Shaping a minibinder against Campylobacter jejuni methyltransferase H

The target is ribosomal RNA large subunit methyltransferase H from Campylobacter jejuni. The binding site spans helices and neighboring loops, with aromatic and aliphatic side chains bordered by charged ones.

Target sequence: MENNLQVNIFCIQKSDEFKTWSEKYSKLISKYATLKEINVFNKKIALAQNLNAIEAKKSYEEAFMPYKKGYCIALDEKGKDLTSIEFAKLIQDKNELSFFIGGAYGLREEFNQSLDFRLSLSKLTLAHQFVKTLLLEQIYRAFCINNNHPYHK

The starting design is an 86-residue minibinder: GYSEKEKREAFEEILARAQKLLKEAEEAGLNEDYARQLRALIPLAKKFIKNVGLVTDDEFEAVMRVATLIVDLVQEKLDAFIAANN

Computed backbone of the complex, before any changes:
């Protein structure tokens, strides 16, 4: 199978405690897609996070706006819960996927509504530092399902 | 599927492994990056135990796979570190 699929992960992280694990899944994903991970954390976001949730969410949105392309998915705890099979179906037949992981305060409702899908990885509020790694695991699992690899079983 | 009891017991087991491993890693002087990873994992495991009734089977499998990978690698690195310094 050719790697014609583009997967973009846009995140806001002051630090990446689980970089080694994200890289492990990124390498596994590379068998099925071209993966790009961009951390848009910057000084404006750092200052906004110290002010309040409203300013923080605005700063995330401003940083993400230039990257909206392809099928855009927000990571949103109030989004839709999908089984791994349903998620695999969702991303099947896409040419470019863009996932957006907000900072510690999450994403503004209007930003989430402007995207193509709102995905929840858990009904629990996950610690921000785990979200990217769990997302990458789920993406790899979805590719395994779609390509009949036994990882999901 | 998994019963609520099975999910809770699995999370409790990985929590106990992470806590023991963190203590051993700190005592041995293993690279601080590994201790930091375990310190981040421990509250996640506790949250899932407290809220186990809200955890779906697919979510359980995903979280347990990631947690197990972290704990297993840190254990492997600790064992190698101890062997190299004994």
């Amino acid at each position: 199978m050719e790697n014609n699929l583009q997967v973009n992960i846009f995140c806001i992280q002051k630090s990446d405690e689980f970089k080694t694990w994200s890289e492990k899944y990124s390498k596994l994903i590379s068998k099925y897609a071209t993966l790009k991970e961009i951390n848009v954390f910057n000084k404006k976001i750092a200052l906004a996070q110290n002010l309040n949730a409203i300013e923080a969410k605005k700063s995330y949105e401003e940083a993400f706006m230039p990257y909206k392309k392809g099928y855009c998915i927000a990571l949103d705890e109030k989004g839709k819960d999908l089984t791994s099979i349903e998620f695999a179906k969702l991303i099947q037949d896409k040419n470019e996927l863009s996932f957006f992981i907000g900072g510690a305060y999450g994403l503004r409702e209007e930003f989430n509504q402007s995207l193509d899908f709102r995905l929840s990885l858990s009904k629990l509020t996950l610690a921000h530092q785990f979200v990217k790694t769990l997302l990458l695991e789920q993406i790899y699992r979805a590719f395994c399902i779609n390509n009949n690899h036994p990882y999901h079983k | 599927g998994y019963s609520e009891k099975e999910k809770r017991e699995a999370f409790e087991e990985i929590l106990a492994r992470a806590q023991k491993l963190l203590k051993e890693a700190e005592e041995a002087g293993l690279n601080e990056d590994y201790a930091r990873q375990l310190r981040a994992l421990i509250p996640l495991a506790k949250k899932f135990i407290k809220n186990v009734g809200l955890v779906t089977d697919d979510e359980f499998e995903a979280v347990m796979r990631v947690a197990t990978l972290i704990v297993d690698l840190v254990q492997e690195k600790l064992d190698a570190f101890i062997a190299a310094n004994n």

Every structure and outcome here reflects a prediction model's view of the interface, with nothing measured in a lab.

The binder meets the site with its second and third helices. Helix 2 runs from target F18 and W21 past F130 to the loop around L124. Helix 3 runs back from target S84 and R141, across Y25, to W21. Mutations always refer to the binder, and each design is compared with the parent sequence, meaning the best design up to that point.

1. The binder with R36K+N51V is predicted to be a weaker hit than the parent sequence. Both positions lie in helix 2, where R36 grazes target E17 and N51 rests against target L124. Lysine keeps the positive charge, while valine replaces a polar amide with a branched side chain that helices generally tolerate poorly. The variant cannot be placed reliably on the target, so its contacts offer no explanation and neither mutation can be singled out.

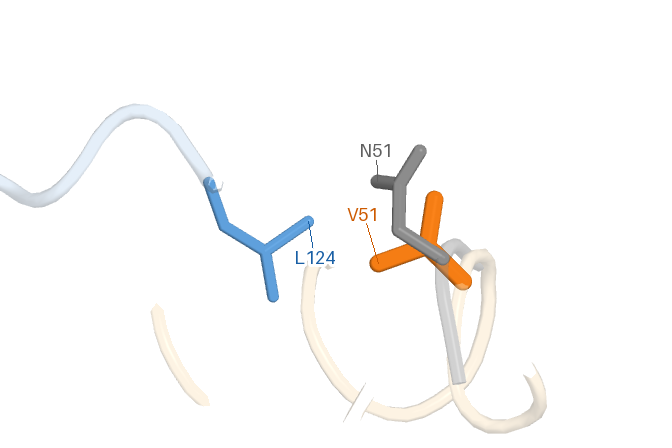
N51V beside target L124, with the old side chain in gray, the new one in orange and target residues in blue. The close-ups each come from a single predicted structure, whose polar contacts are dashed; a bond that most other predictions lack is treated as absent in the text.

2. If I had to sum up the prediction for L54E in a word, it would be neutral. The leucine at the end of helix 2 lies against target L124, which glutamate only brushes. Giving up most of that contact has little apparent cost, suggesting a peripheral position. The parent keeps L54.

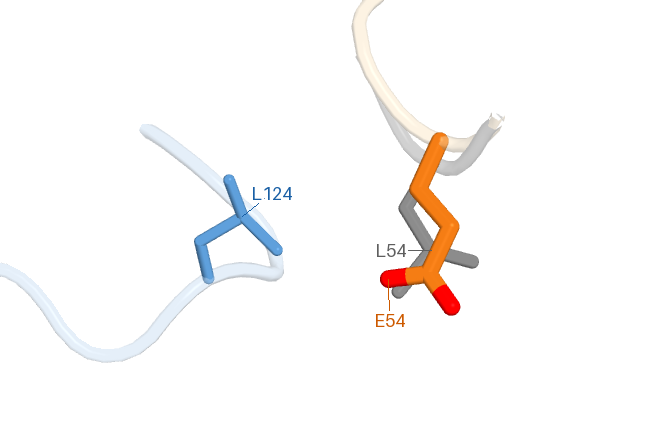
L54E next to target L124.

3. The binder bearing K47L+I70L is expected to engage the target about as tightly as the parent does. In helix 2, L47 still meets target L124 but cannot make the lysine's hydrogen bond to the T125 backbone. In helix 3, L70 keeps target W21 and loses F18. Elsewhere, binder L73 reaches target T20, and binder Q37 loses its hydrogen bond to target W21. These shifts may be minor or may cancel, and neither mutation is kept.

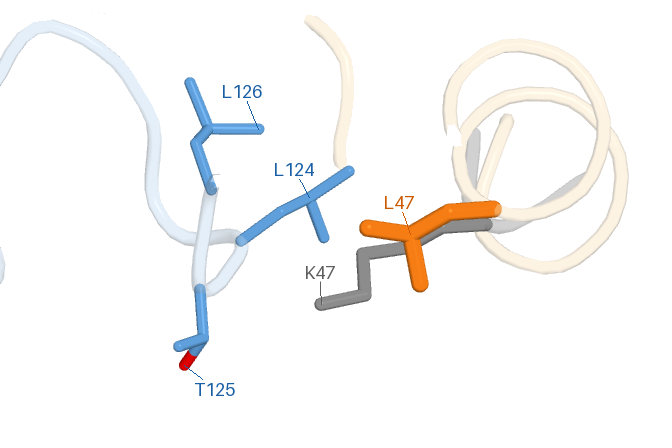
K47L with target L124, T125 and L126.

4. L73W is, by the prediction, probably a neutral change. This helix 3 leucine touches target W21, and the larger tryptophan covers T20 as well. Binder A40 picks up target E17, while binder D58 loses its hydrogen bond to the target S84 backbone. There seems to be room for a big ring here but no net reward for it, so the parent stays as it is.

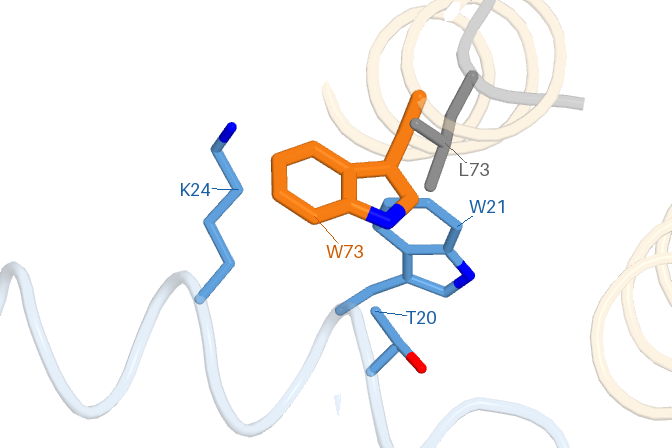
L73W among target T20, W21 and K24.

5. Set against the parent sequence, the Q37A variant is judged far better in predicted binding. In helix 2, glutamine lies against target F18 and W21 and hydrogen bonds to W21. Alanine gives up that bond but touches both rings, and target W21 gains a contact with binder Y34 and a hydrogen bond to the backbone of binder L69. A likely reading is that the small methyl group lets the tryptophan settle between the two helices. Q37A is carried forward.

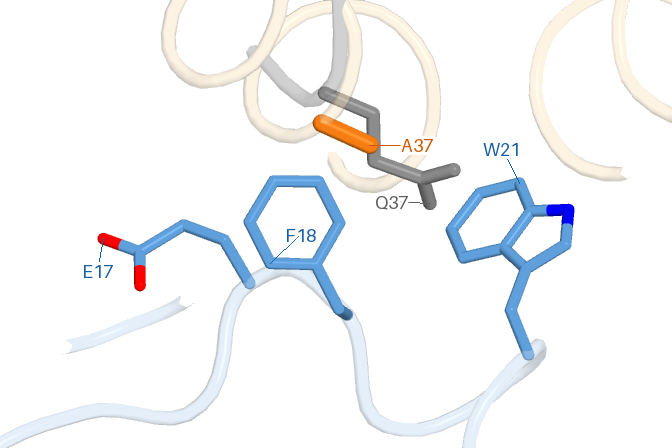
Q37A facing target E17, F18 and W21.

6. It seems that A37T, placed in the new parent, is unfavorable to predicted binding. Threonine keeps alanine's contacts with target F18 and W21, reaches E17 and hydrogen bonds to its backbone. Binder V66 also gains target T133. The added contacts do not explain the decline, but a branched, polar side chain may fit poorly so close to the aromatic rings. Alanine stays.

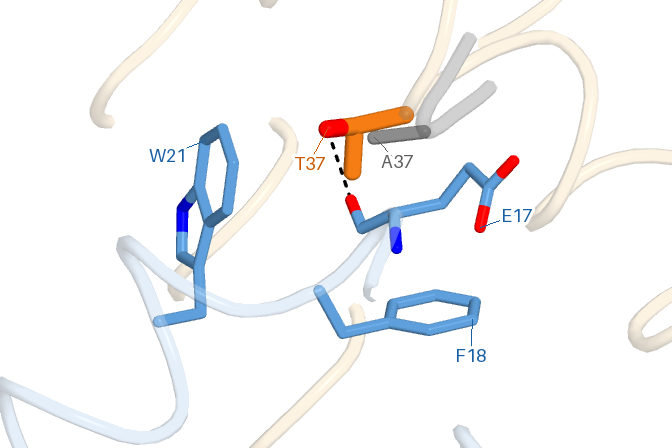
A37T facing target E17, F18 and W21.

7. The binder with Y34V+R65I is modelled as a much weaker hit than the parent. Y34 in helix 2 leans on target W21, whereas valine finds no lasting contact. R65 in helix 3 lies against target Y151 and hydrogen bonds to its backbone, while isoleucine only skims Y151, Y25, E137 and R141. Removing a positive charge near target R141 might be expected to help, but any relief appears outweighed. Either loss could be responsible, and the pair is dropped.

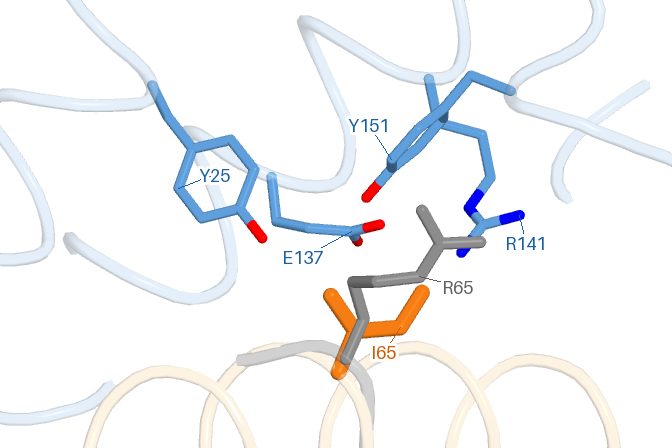
R65I with target Y25, E137, R141 and Y151.

8. In a word, the prediction for K47Q+E61W is worse, and by a wide margin. Q47 preserves the hydrogen bond to the target T125 backbone and touches L124. In helix 3, E61 forms a salt bridge with target R141, which tryptophan hardly reaches. Binder D58 also trades its hydrogen bond to the target S84 backbone for another with the same residue. Replacing a charge pair with a bulky ring is a plausible cause, though the two mutations are not separated.

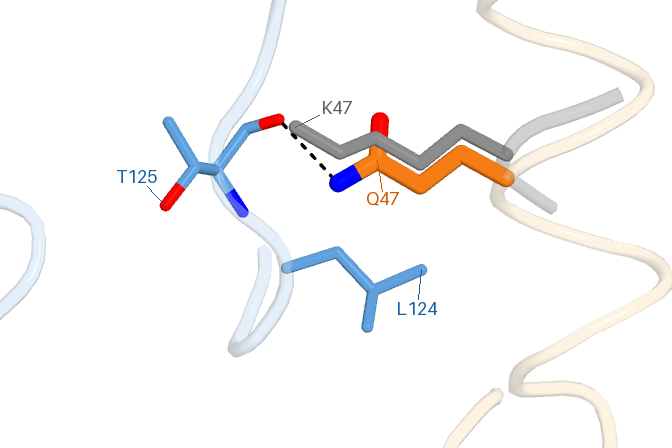
K47Q beside target L124 and T125.

9. The binder bearing V66I is predicted to engage the target more tightly than the parent does. Valine, midway along helix 3, contacts target Y25, F130 and E137. Isoleucine keeps these and extends to T133 and L134, so its extra carbon probably fills spare room against the target helices. Around it, binder A40 gains target E17, while binder A37, D58 and V63 lose touch with target F18, T83 and L134, respectively. V66I joins the parent sequence.

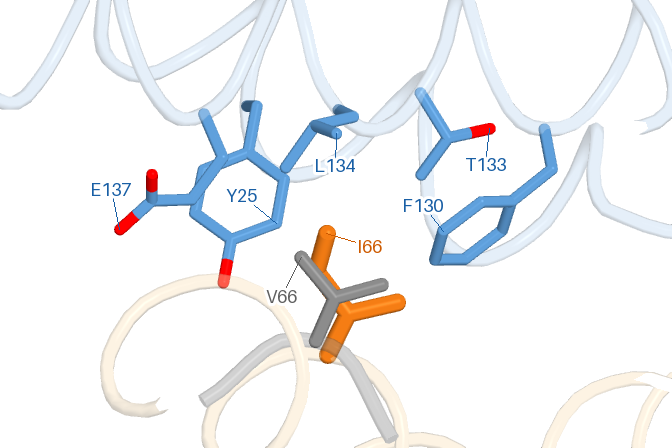
V66I surrounded by target Y25, F130, T133, L134 and E137.

10. A37R comes out of the calculation as probably a far worse binder. Arginine retains alanine's contact with target W21 and adds a hydrogen bond to T20, but binder I66 loses target Y25 and binder V74 loses target W21. The long side chain may be wedging the surfaces apart. Glutamine, threonine and arginine all offer a hydrogen bond here and all rank below alanine, which points to size as the deciding feature.

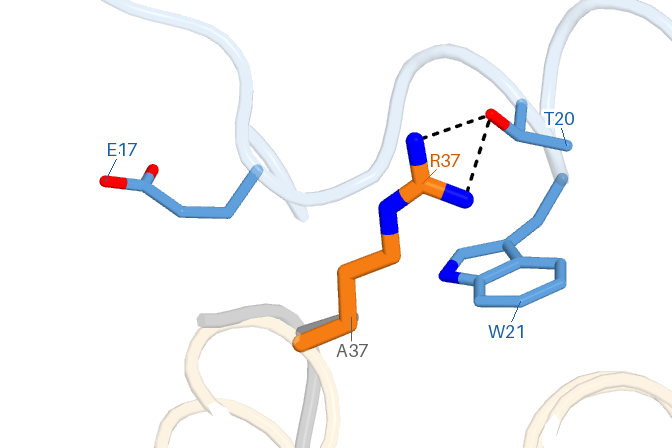
A37R near target E17, T20 and W21.

11. Compared with the parent, the I70P variant has far worse computed binding. Isoleucine touches target F18 and W21, and proline keeps only W21. Target W21 also loses its hydrogen bond to the binder L69 backbone and its contact with binder V74, while binder I66 parts from target Y25. Proline lacks the backbone NH that a helix relies on, so it probably distorts helix 3. Leucine also lost F18 in design 3 without a net penalty, which fits that reading.

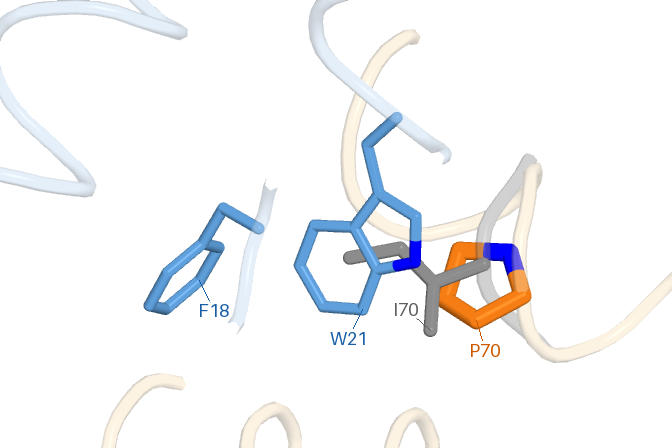
I70P against target F18 and W21.

12. D33K+L73D, placed in the parent sequence, appears favorable to predicted binding. Like leucine, D73 rests on target W21, but it also hydrogen bonds to that residue and forms a salt bridge with target K24. In helix 2, D33 has no stable contact, and K33 just brushes target T20 and W21. Binder R36 gains a salt bridge with target E17, while binder K47 leaves target L124 and binder L69 loses its backbone bond to target W21. Better charge matching along this edge may explain the gain, but credit belongs to the pair, and both are carried forward.

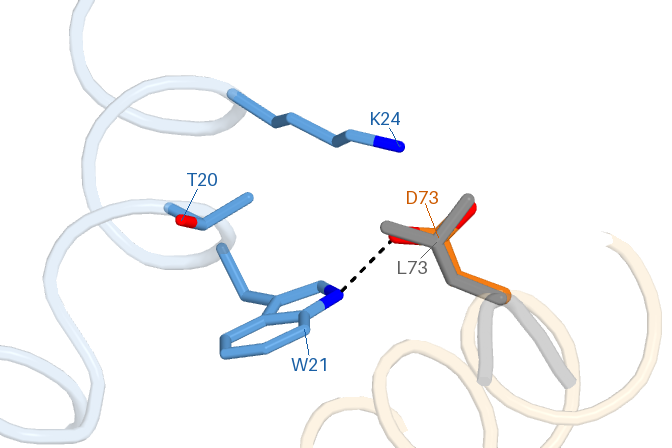
L73D with target T20, W21 and K24.

13. The binder with V55W+E61H is predicted to be a weaker hit than the parent. In the loop between helices 2 and 3, tryptophan turns valine's glancing contact with target L124 into a firmer one. Histidine gives up the glutamate's salt bridge and only grazes target R141 and K153. A ring at position 61 again accompanies a decline, although bulk in the loop could also contribute.

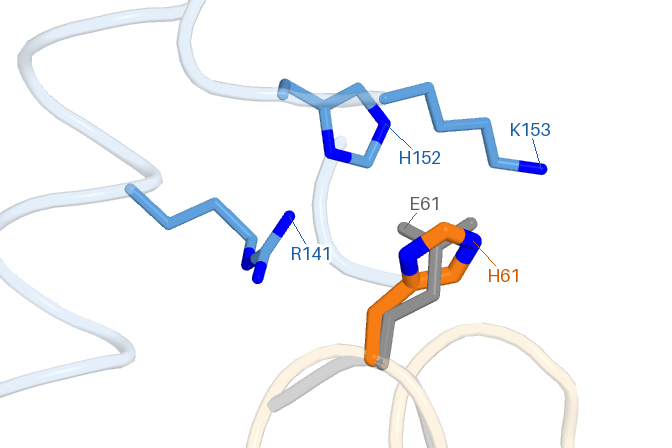
E61H near target R141, H152 and K153.

14. My one-word summary of the modelled effect of Y34F is neutral. Phenylalanine sits against target W21 just as tyrosine does, suggesting that the ring supplies the contact and the hydroxyl is dispensable. The parent retains Y34.

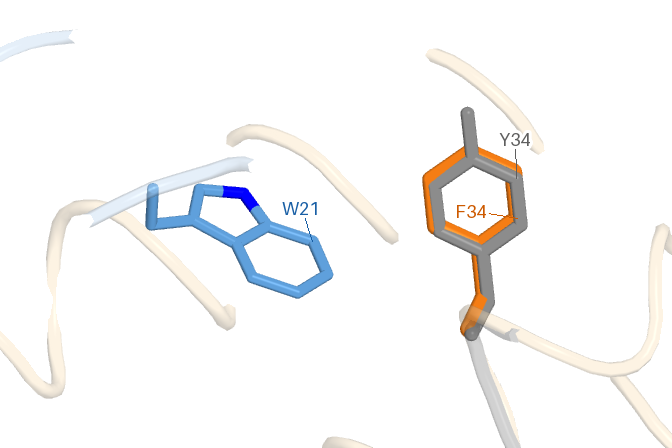
Y34F beside target W21.

15. The binder bearing D73S+V74I is expected to hold the target about as tightly as the parent does. Serine keeps the hydrogen bond to target W21 but loses the packing against it and the salt bridge with target K24. Next along helix 3, I74 meets target W21 more fully than valine does, and binder K47 regains target L124. Either the salt bridge matters little or the new packing makes up for it. Neither mutation is kept.

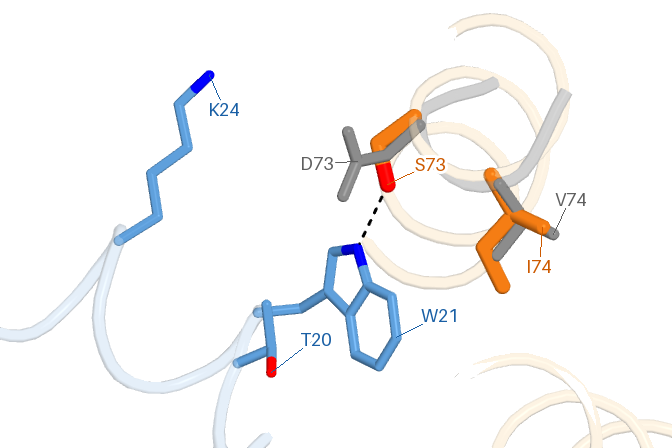
D73S+V74I with target T20, W21 and K24.

16. A40I+E61N reads in the prediction as probably a neutral change. In helix 2, I40 keeps alanine's contacts with target E17 and F18 and adds Q129. N61 loses the salt bridge and only skims target R141 and K153, while binder A37 and K47 regain target F18 and L124, respectively. The E61 salt bridge is therefore not essential in every setting: added packing may compensate, or asparagine may be easier to accommodate than a ring. The parent is unchanged.

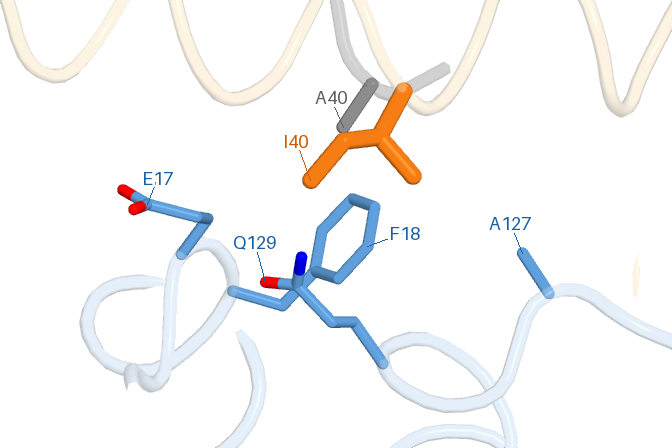
A40I among target E17, F18, A127 and Q129.

The best sequence overall is design 12, which carries D33K+Q37A+V66I+L73D. Its predicted binding is far better than that of the start, and its interface is modelled with confidence.

Final sequence: GYSEKEKREAFEEILARAQKLLKEAEEAGLNEKYARALRALIPLAKKFIKNVGLVTDDEFEAVMRIATLIVDDVQEKLDAFIAANN

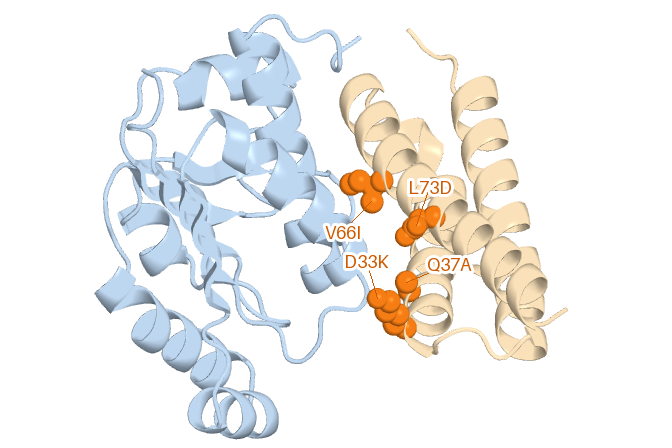
The whole final complex, with the target in pale blue, the binder in pale orange and the side chains that differ from the start as orange spheres.

The predictions favor a binder that fits closely around target W21. That means a small alanine at binder position 37, with an aromatic ring at 34 and the hydrophobic L69 and I70 nearby. At binder position 66, isoleucine is preferred to valine for the surface formed by target Y25, F130, T133, L134 and E137. Binder L44 and F48 extend the hydrophobic face toward target F130, L124 and L126, though neither is varied here.

The edges appear more forgiving. Binder D73 together with K33 is favored near target W21 and K24, yet position 73 accepts other side chains, and position 54 tolerates a charge. Binder E61 opposite target R141 and binder R65 against target Y151 are sensible to keep, although the evidence comes only from paired mutations. The predictions argue against larger side chains at 37 even when they add a hydrogen bond, against proline at 70 and, more tentatively, against rings at 61.